Researcher: The target is a bacterial type II toxin-antitoxin system ParE-like toxin domain-containing protein: MRMFEIRSAKAVRKDLKKLSPEVLKNIKTVHFRNIRENPFQPDELGYAFKGMRSCHFSHKGTSYRIIYEIFEKDELIVIVMIGHREGFYEKLKRRLI

The starting nanobody, numbered sequentially, is: EVQLVESGGGLVQAGGSLRLSCAASGFTFSDLAVYWYRQAPGKEREWVAAIYDDGRTEYADSVKGRFTISRDNSKNTVYLQMNSLKPEDTAVYYCNVFALEDDGYLRDYWGQGTQVTVSS

Modeller: All structures and binding effects here are predictions, not measurements, and could be mistaken.

Researcher: The first step is A33→N in the binder's CDR1, where alanine makes no steady target contact. What happens?

Modeller: It is computed to be strongly favorable and becomes the parent sequence. N33 rests against target K17 and hydrogen-bonds to its backbone, probably adding an anchor that a methyl group cannot provide.

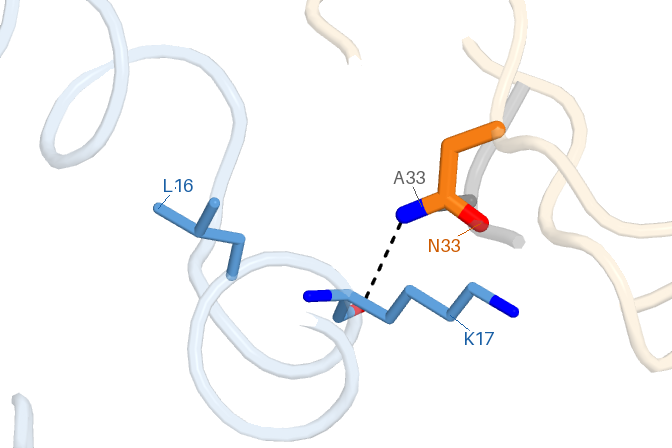
A33→N near target L16 and K17, with the old side chain gray, the new orange and target residues blue. Throughout, dashed lines are the polar contacts of just the one model drawn; the text goes by what most predictions agree on, which may be fewer bonds.

Researcher: What about D103→N in CDR3? The aspartate only grazes target R7.

Modeller: The prediction is neutral, so the parent sequence stays. Asparagine grazes R7 too, suggesting this charge matters little.

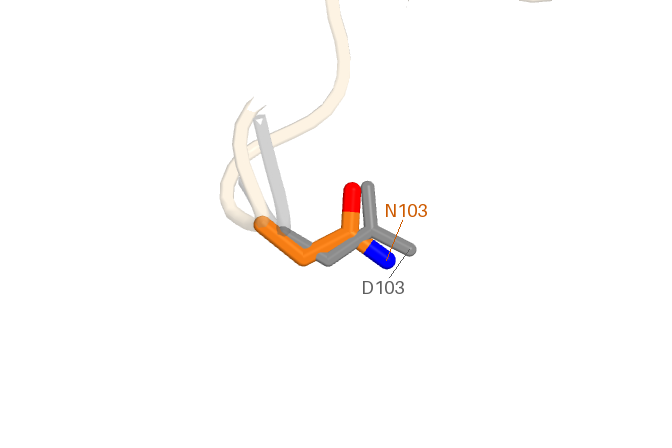
D103→N, with no target residue close enough to draw.

Researcher: And L100→Y? This CDR3 leucine lies against target S8, K10 and R13, with a backbone hydrogen bond to R13.

Modeller: That is computed to be unfavorable. Tyrosine adds target A9 and bonds to K10's backbone, but the R13 bond goes, as does binder Y105's bond to target R7. The bulky ring may displace the loop.

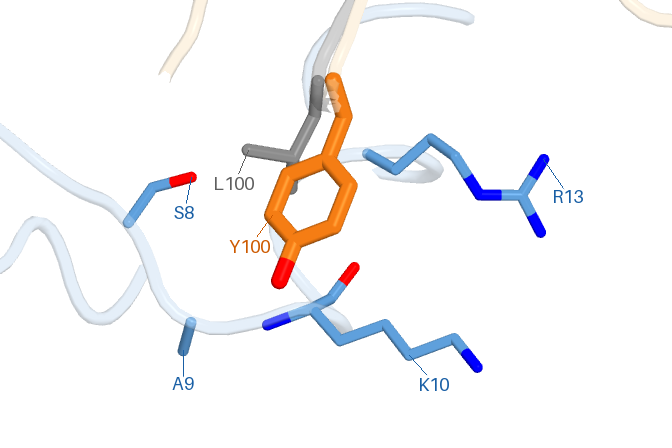
L100→Y beside target S8, A9, K10 and R13.

Researcher: Next is L32→N + E58→K + L100→D. L32 has no steady contact, E58 in CDR2 brushes target P21, and L100 sits as before.

Modeller: The combination is computed to be unfavorable. N32 bonds to target R13, D100 forms salt bridges with K10 and R13, and K58 makes no steady contact. However, the pose shifts and binder D31, N33 and D53 lose target K17, which may outweigh the new pairings.

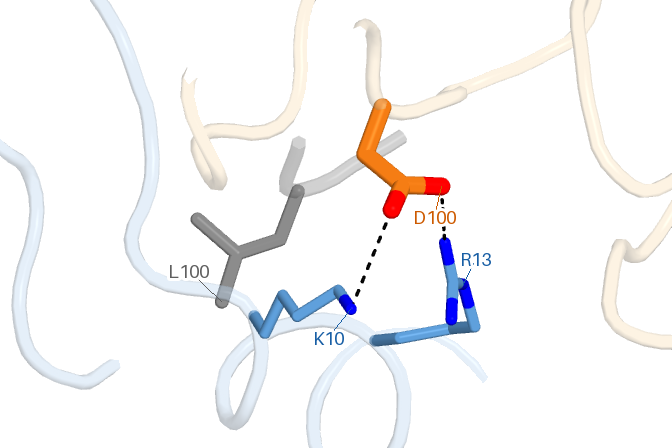
L100→D near target K10 and R13, with the old binder overlaid on the new pose.

Researcher: How about D31→W + E101→K + Y105→N? D31's backbone bonds to target K17, E101 skims R13, and Y105 lies against and hydrogen-bonds to E5 and R7.

Modeller: These are computed to be very unfavorable, with no reliable placement of the binder. Lysine near target R13 might be repelled, but no single mutation can be blamed.

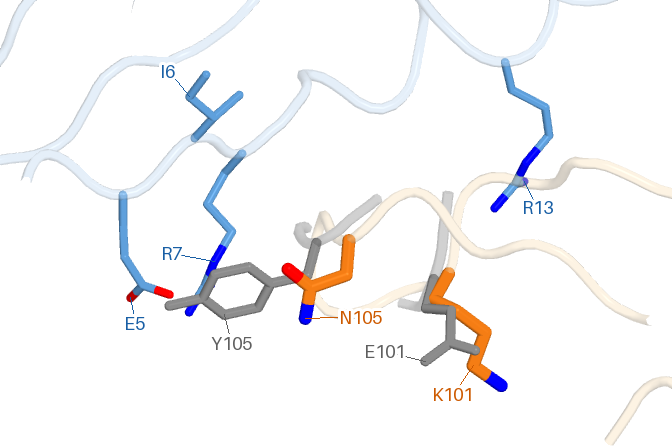
Y105→N and E101→K with target E5, I6, R7 and R13.

Researcher: Take L32→E + E58→F, where leucine has no steady partner and glutamate brushes target P21.

Modeller: The pair is computed to be favorable and joins the parent sequence. F58 settles against P21, as does binder A50, while framework Y37 and W47 gain target K25 and E22. E32 lightly meets target R13 and K17. An aromatic face suits proline and an acid suits basic neighbors, so either could contribute.

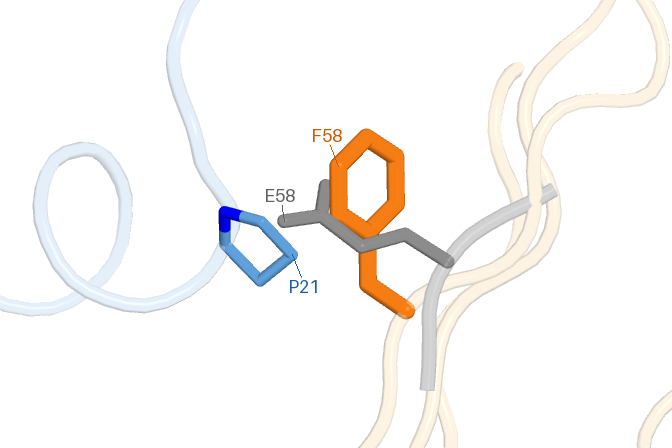
E58→F beside target P21.

Researcher: What of Y52→V + G104→S? Y52 in CDR2 touches target P21 and bonds to L19's backbone; G104 in CDR3 bonds backbone to backbone with target S8.

Modeller: The result is computed to be highly unfavorable, without a trustworthy pose. Valine lacks tyrosine's ring and hydroxyl, and serine may restrict the loop; their effects cannot be separated.

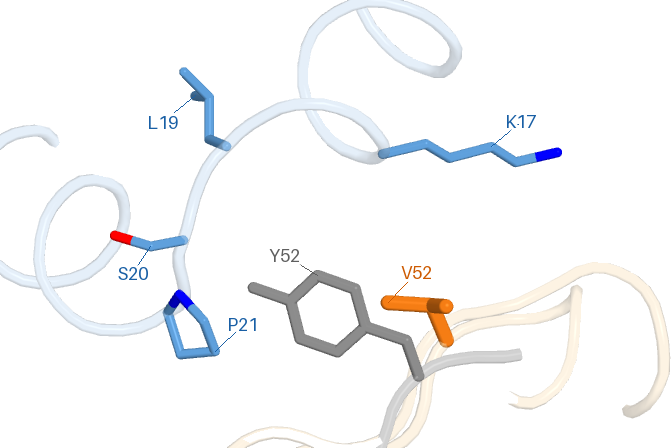
Y52→V near target K17, L19, S20 and P21.

Researcher: Then D31→L + G104→R + L106→H? The first two make backbone bonds to target K17 and S8, and L106 touches target F32.

Modeller: Together they are computed to be unfavorable. Both backbone bonds survive, R104 meets target R7 and S8, and H106 bonds to S8 while still touching F32. But binder N96 loses target K28 and binder F98 loses F32, so CDR3 may sit less snugly.

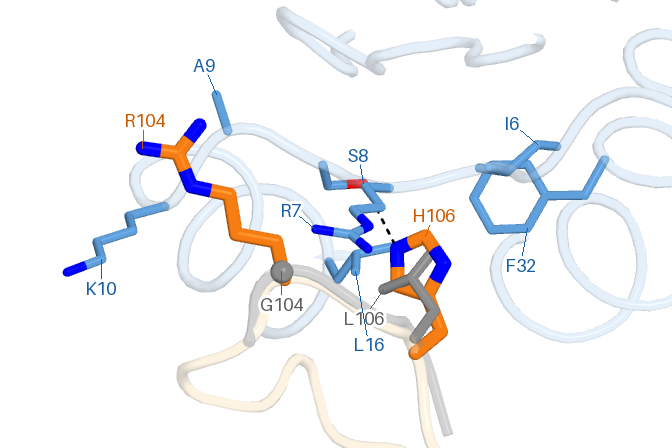
G104→R and L106→H among target I6, R7, S8, A9, K10, L16 and F32.

Researcher: Consider F98→N + L100→R. F98 nestles among target L16, L24, K28 and F32; L100 spans S8, K10, V12 and R13.

Modeller: This is computed to be sharply unfavorable, and no dependable complex emerges. It probably strips cover from a hydrophobic patch while putting positive charge beside target K10 and R13.

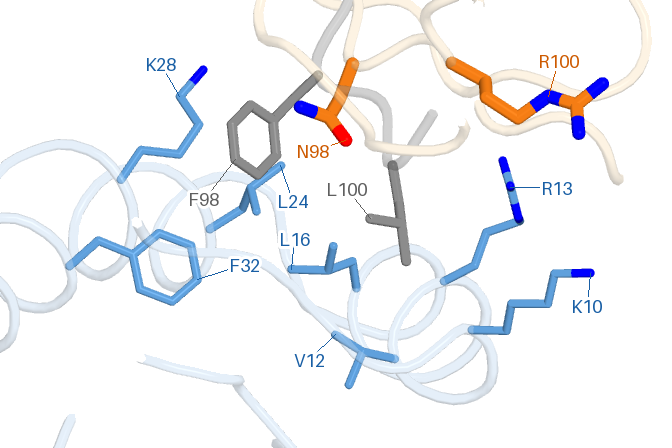
L100→R and F98→N overlaid on the earlier pose, with target K10, V12, R13, L16, L24, K28 and F32.

Researcher: And A99→V + E101→Y + Y105→R in CDR3? A99 has no steady contact, E101 skims target R13, and Y105 touches E5 and R7, bonding to E5.

Modeller: This step is computed to be favorable and is carried forward. V99 and Y101 make no steady contact, and R105 only grazes R7, so their own contacts don't explain it. The loop may settle differently: binder L100 trades target K10 for L16, and binder L106 regains S8.

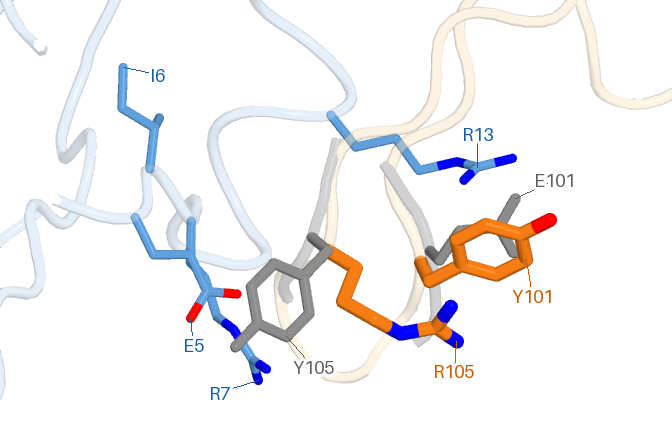
Y105→R and E101→Y near target E5, I6, R7 and R13.

Researcher: What does L100→I + D108→W do? L100 now contacts target S8, V12, R13 and L16, and D108 forms a salt bridge with K28.

Modeller: It is computed to be strongly unfavorable, leaving the pose uncertain. Tryptophan cannot keep the salt bridge, and isoleucine's branching near the backbone may fit poorly.

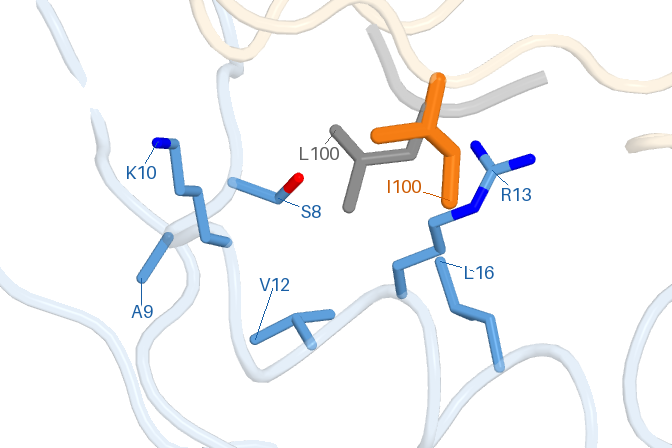
L100→I among target S8, A9, K10, V12, R13 and L16.

Researcher: How does L100→P + G104→Y + L106→G fare? L100 and G104 make backbone bonds to target R13 and S8, and L106 touches S8 and F32.

Modeller: The set is computed to be very unfavorable, with no credible binding arrangement. Proline stiffens the backbone, tyrosine adds bulk and glycine removes a hydrophobic side chain; any could disrupt CDR3.

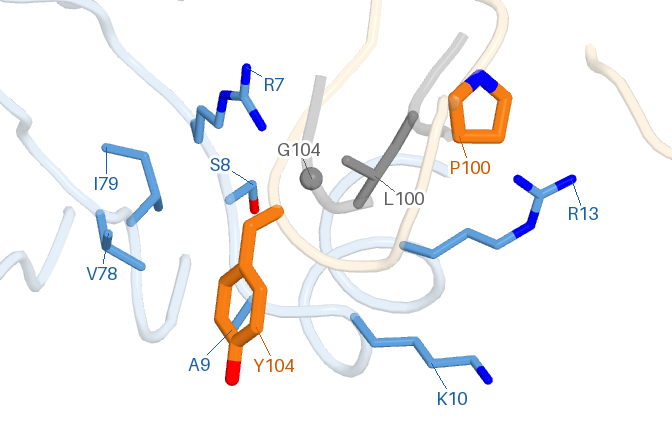
L100→P and G104→Y overlaid on the earlier pose, with target R7, S8, A9, K10, R13, V78 and I79.

Researcher: Now D53→Q + N96→E + D108→Q. The aspartates form salt bridges with target K17 and K28, respectively, and N96 hydrogen-bonds to K28.

Modeller: These are computed to be highly unfavorable, and the binder cannot be placed reliably. Neutral glutamines forfeit both salt bridges, and E96 apparently cannot compensate.

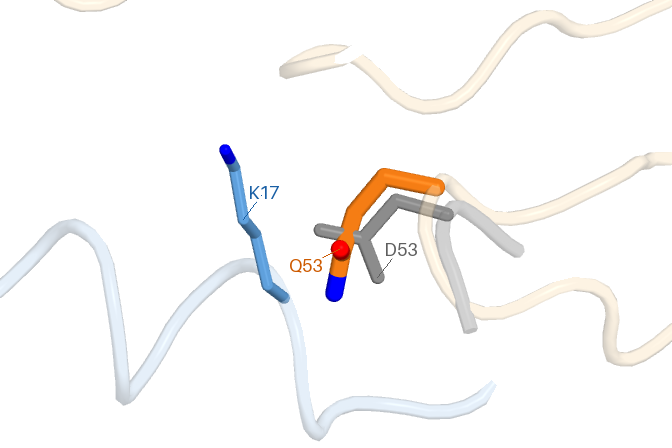
D53→Q beside target K17.

Researcher: What about D102→T + G104→R? D102 brushes target K10, and G104 has its backbone bond to S8.

Modeller: That pair is computed to be unfavorable. The bond persists and T102 has no steady contact, but R104 sits near target K10 and binder R105 near target R7. Like charges may unsettle the loop, as binder L100 loses L16 and D103 loses its backbone bond to R7.

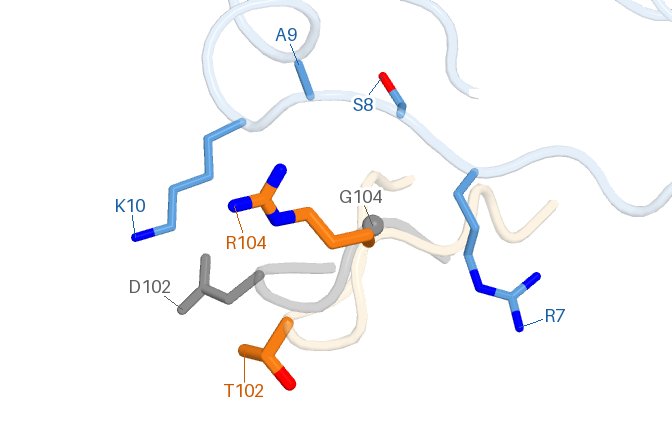
G104→R and D102→T near target R7, S8, A9 and K10.

Researcher: And F98→L + L100→M + R105→I? F98 covers target L16, L24, K28 and F32, L100 covers S8, V12, R13 and L16, and R105 grazes R7.

Modeller: They are computed to be unfavorable. L98 keeps only K28 and M100 only R13. Although I105 rests on R7 and binder L106 reaches L16, hydrophobic character alone seems insufficient without the matching shape.

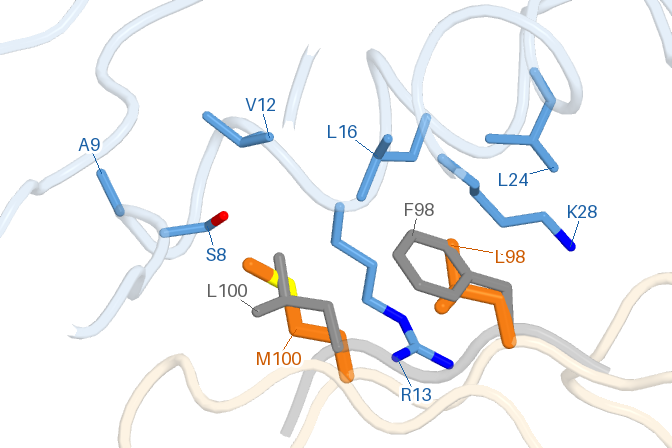
L100→M and F98→L among target S8, A9, V12, R13, L16, L24 and K28.

Researcher: Take Y35→D + G104→D. Y35 in CDR1 lies against target P21 and L24, and G104 bonds to S8.

Modeller: The change is computed to be strongly unfavorable. D104 keeps that bond and pairs with target R7, and other salt bridges appear. Yet D35 has no steady contact, and binder Y37, R45 and W47 lose contacts with target K25 and E22, plausibly the greater cost.

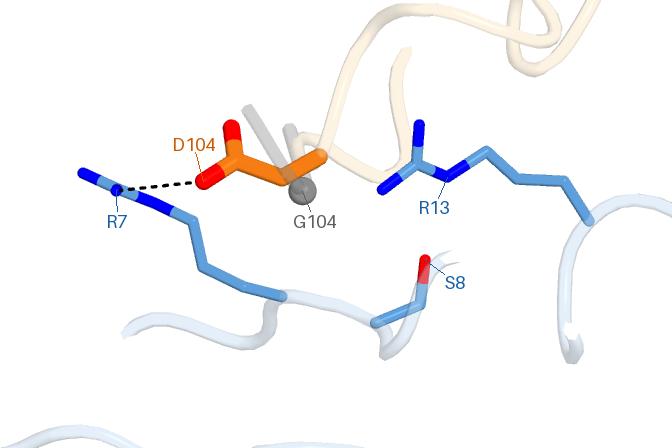
G104→D near target R7, S8 and R13.

Researcher: What about Y35→N alone, replacing that same ring against target P21 and L24?

Modeller: It is computed to be unfavorable. Asparagine merely skims P21, binder N33 loses its bond to target K17, and binder R45 loses its bond to K25. The ring probably both covers this surface and steadies neighboring contacts.

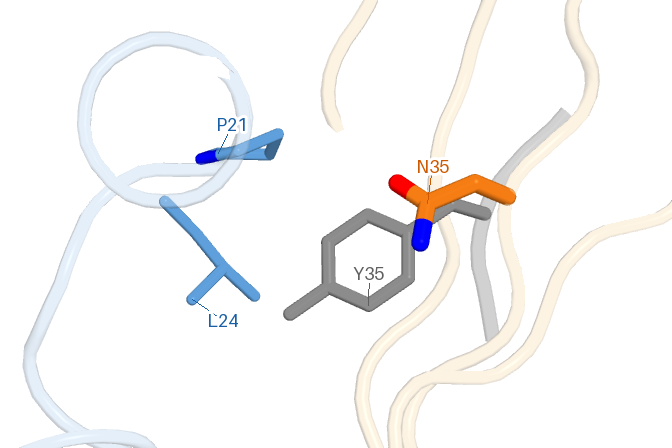
Y35→N beside target P21 and L24.

Researcher: Which design comes out best, and what does this target want?

Modeller: The best carries L32→E + A33→N + E58→F + A99→V + E101→Y + Y105→R. Its predicted binding is far better than the start's, with a confidently modelled interface: EVQLVESGGGLVQAGGSLRLSCAASGFTFSDENVYWYRQAPGKEREWVAAIYDDGRTFYADSVKGRFTISRDNSKNTVYLQMNSLKPEDTAVYYCNVFVLYDDGRLRDYWGQGTQVTVSS

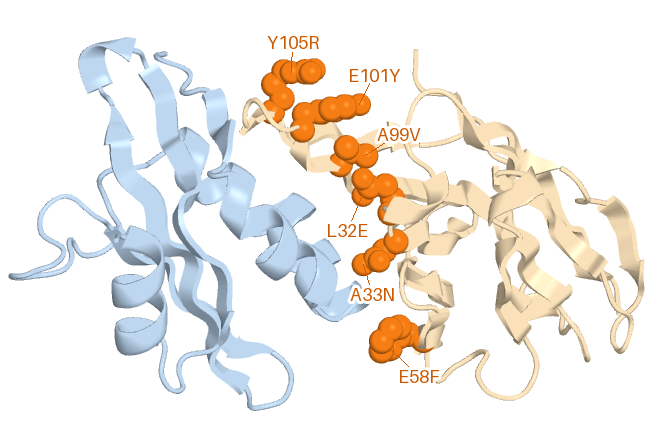
The final complex, with the target pale blue, the binder pale orange and changed side chains as orange spheres.

The predictions favor binder aromatics at 35, 47, 52 and 58 around target P21, with F98 and L100 covering the hydrophobic surface around target L16 and L106 meeting target F32. They favor N33 for bonding to target K17's backbone, N96 beside K28, and acids at 32, 53 and 108 facing R13, K17 and K28. Glycine seems to suit 104, where the binder's backbone meets target S8.

They disfavor small polar replacements for Y35 or F98, a bulky ring at 100, extra positive charge near target K10, and salt bridges gained at the expense of existing fit. Only positions 33, 35, 100 and 103 are changed alone, so the other preferences are more tentative.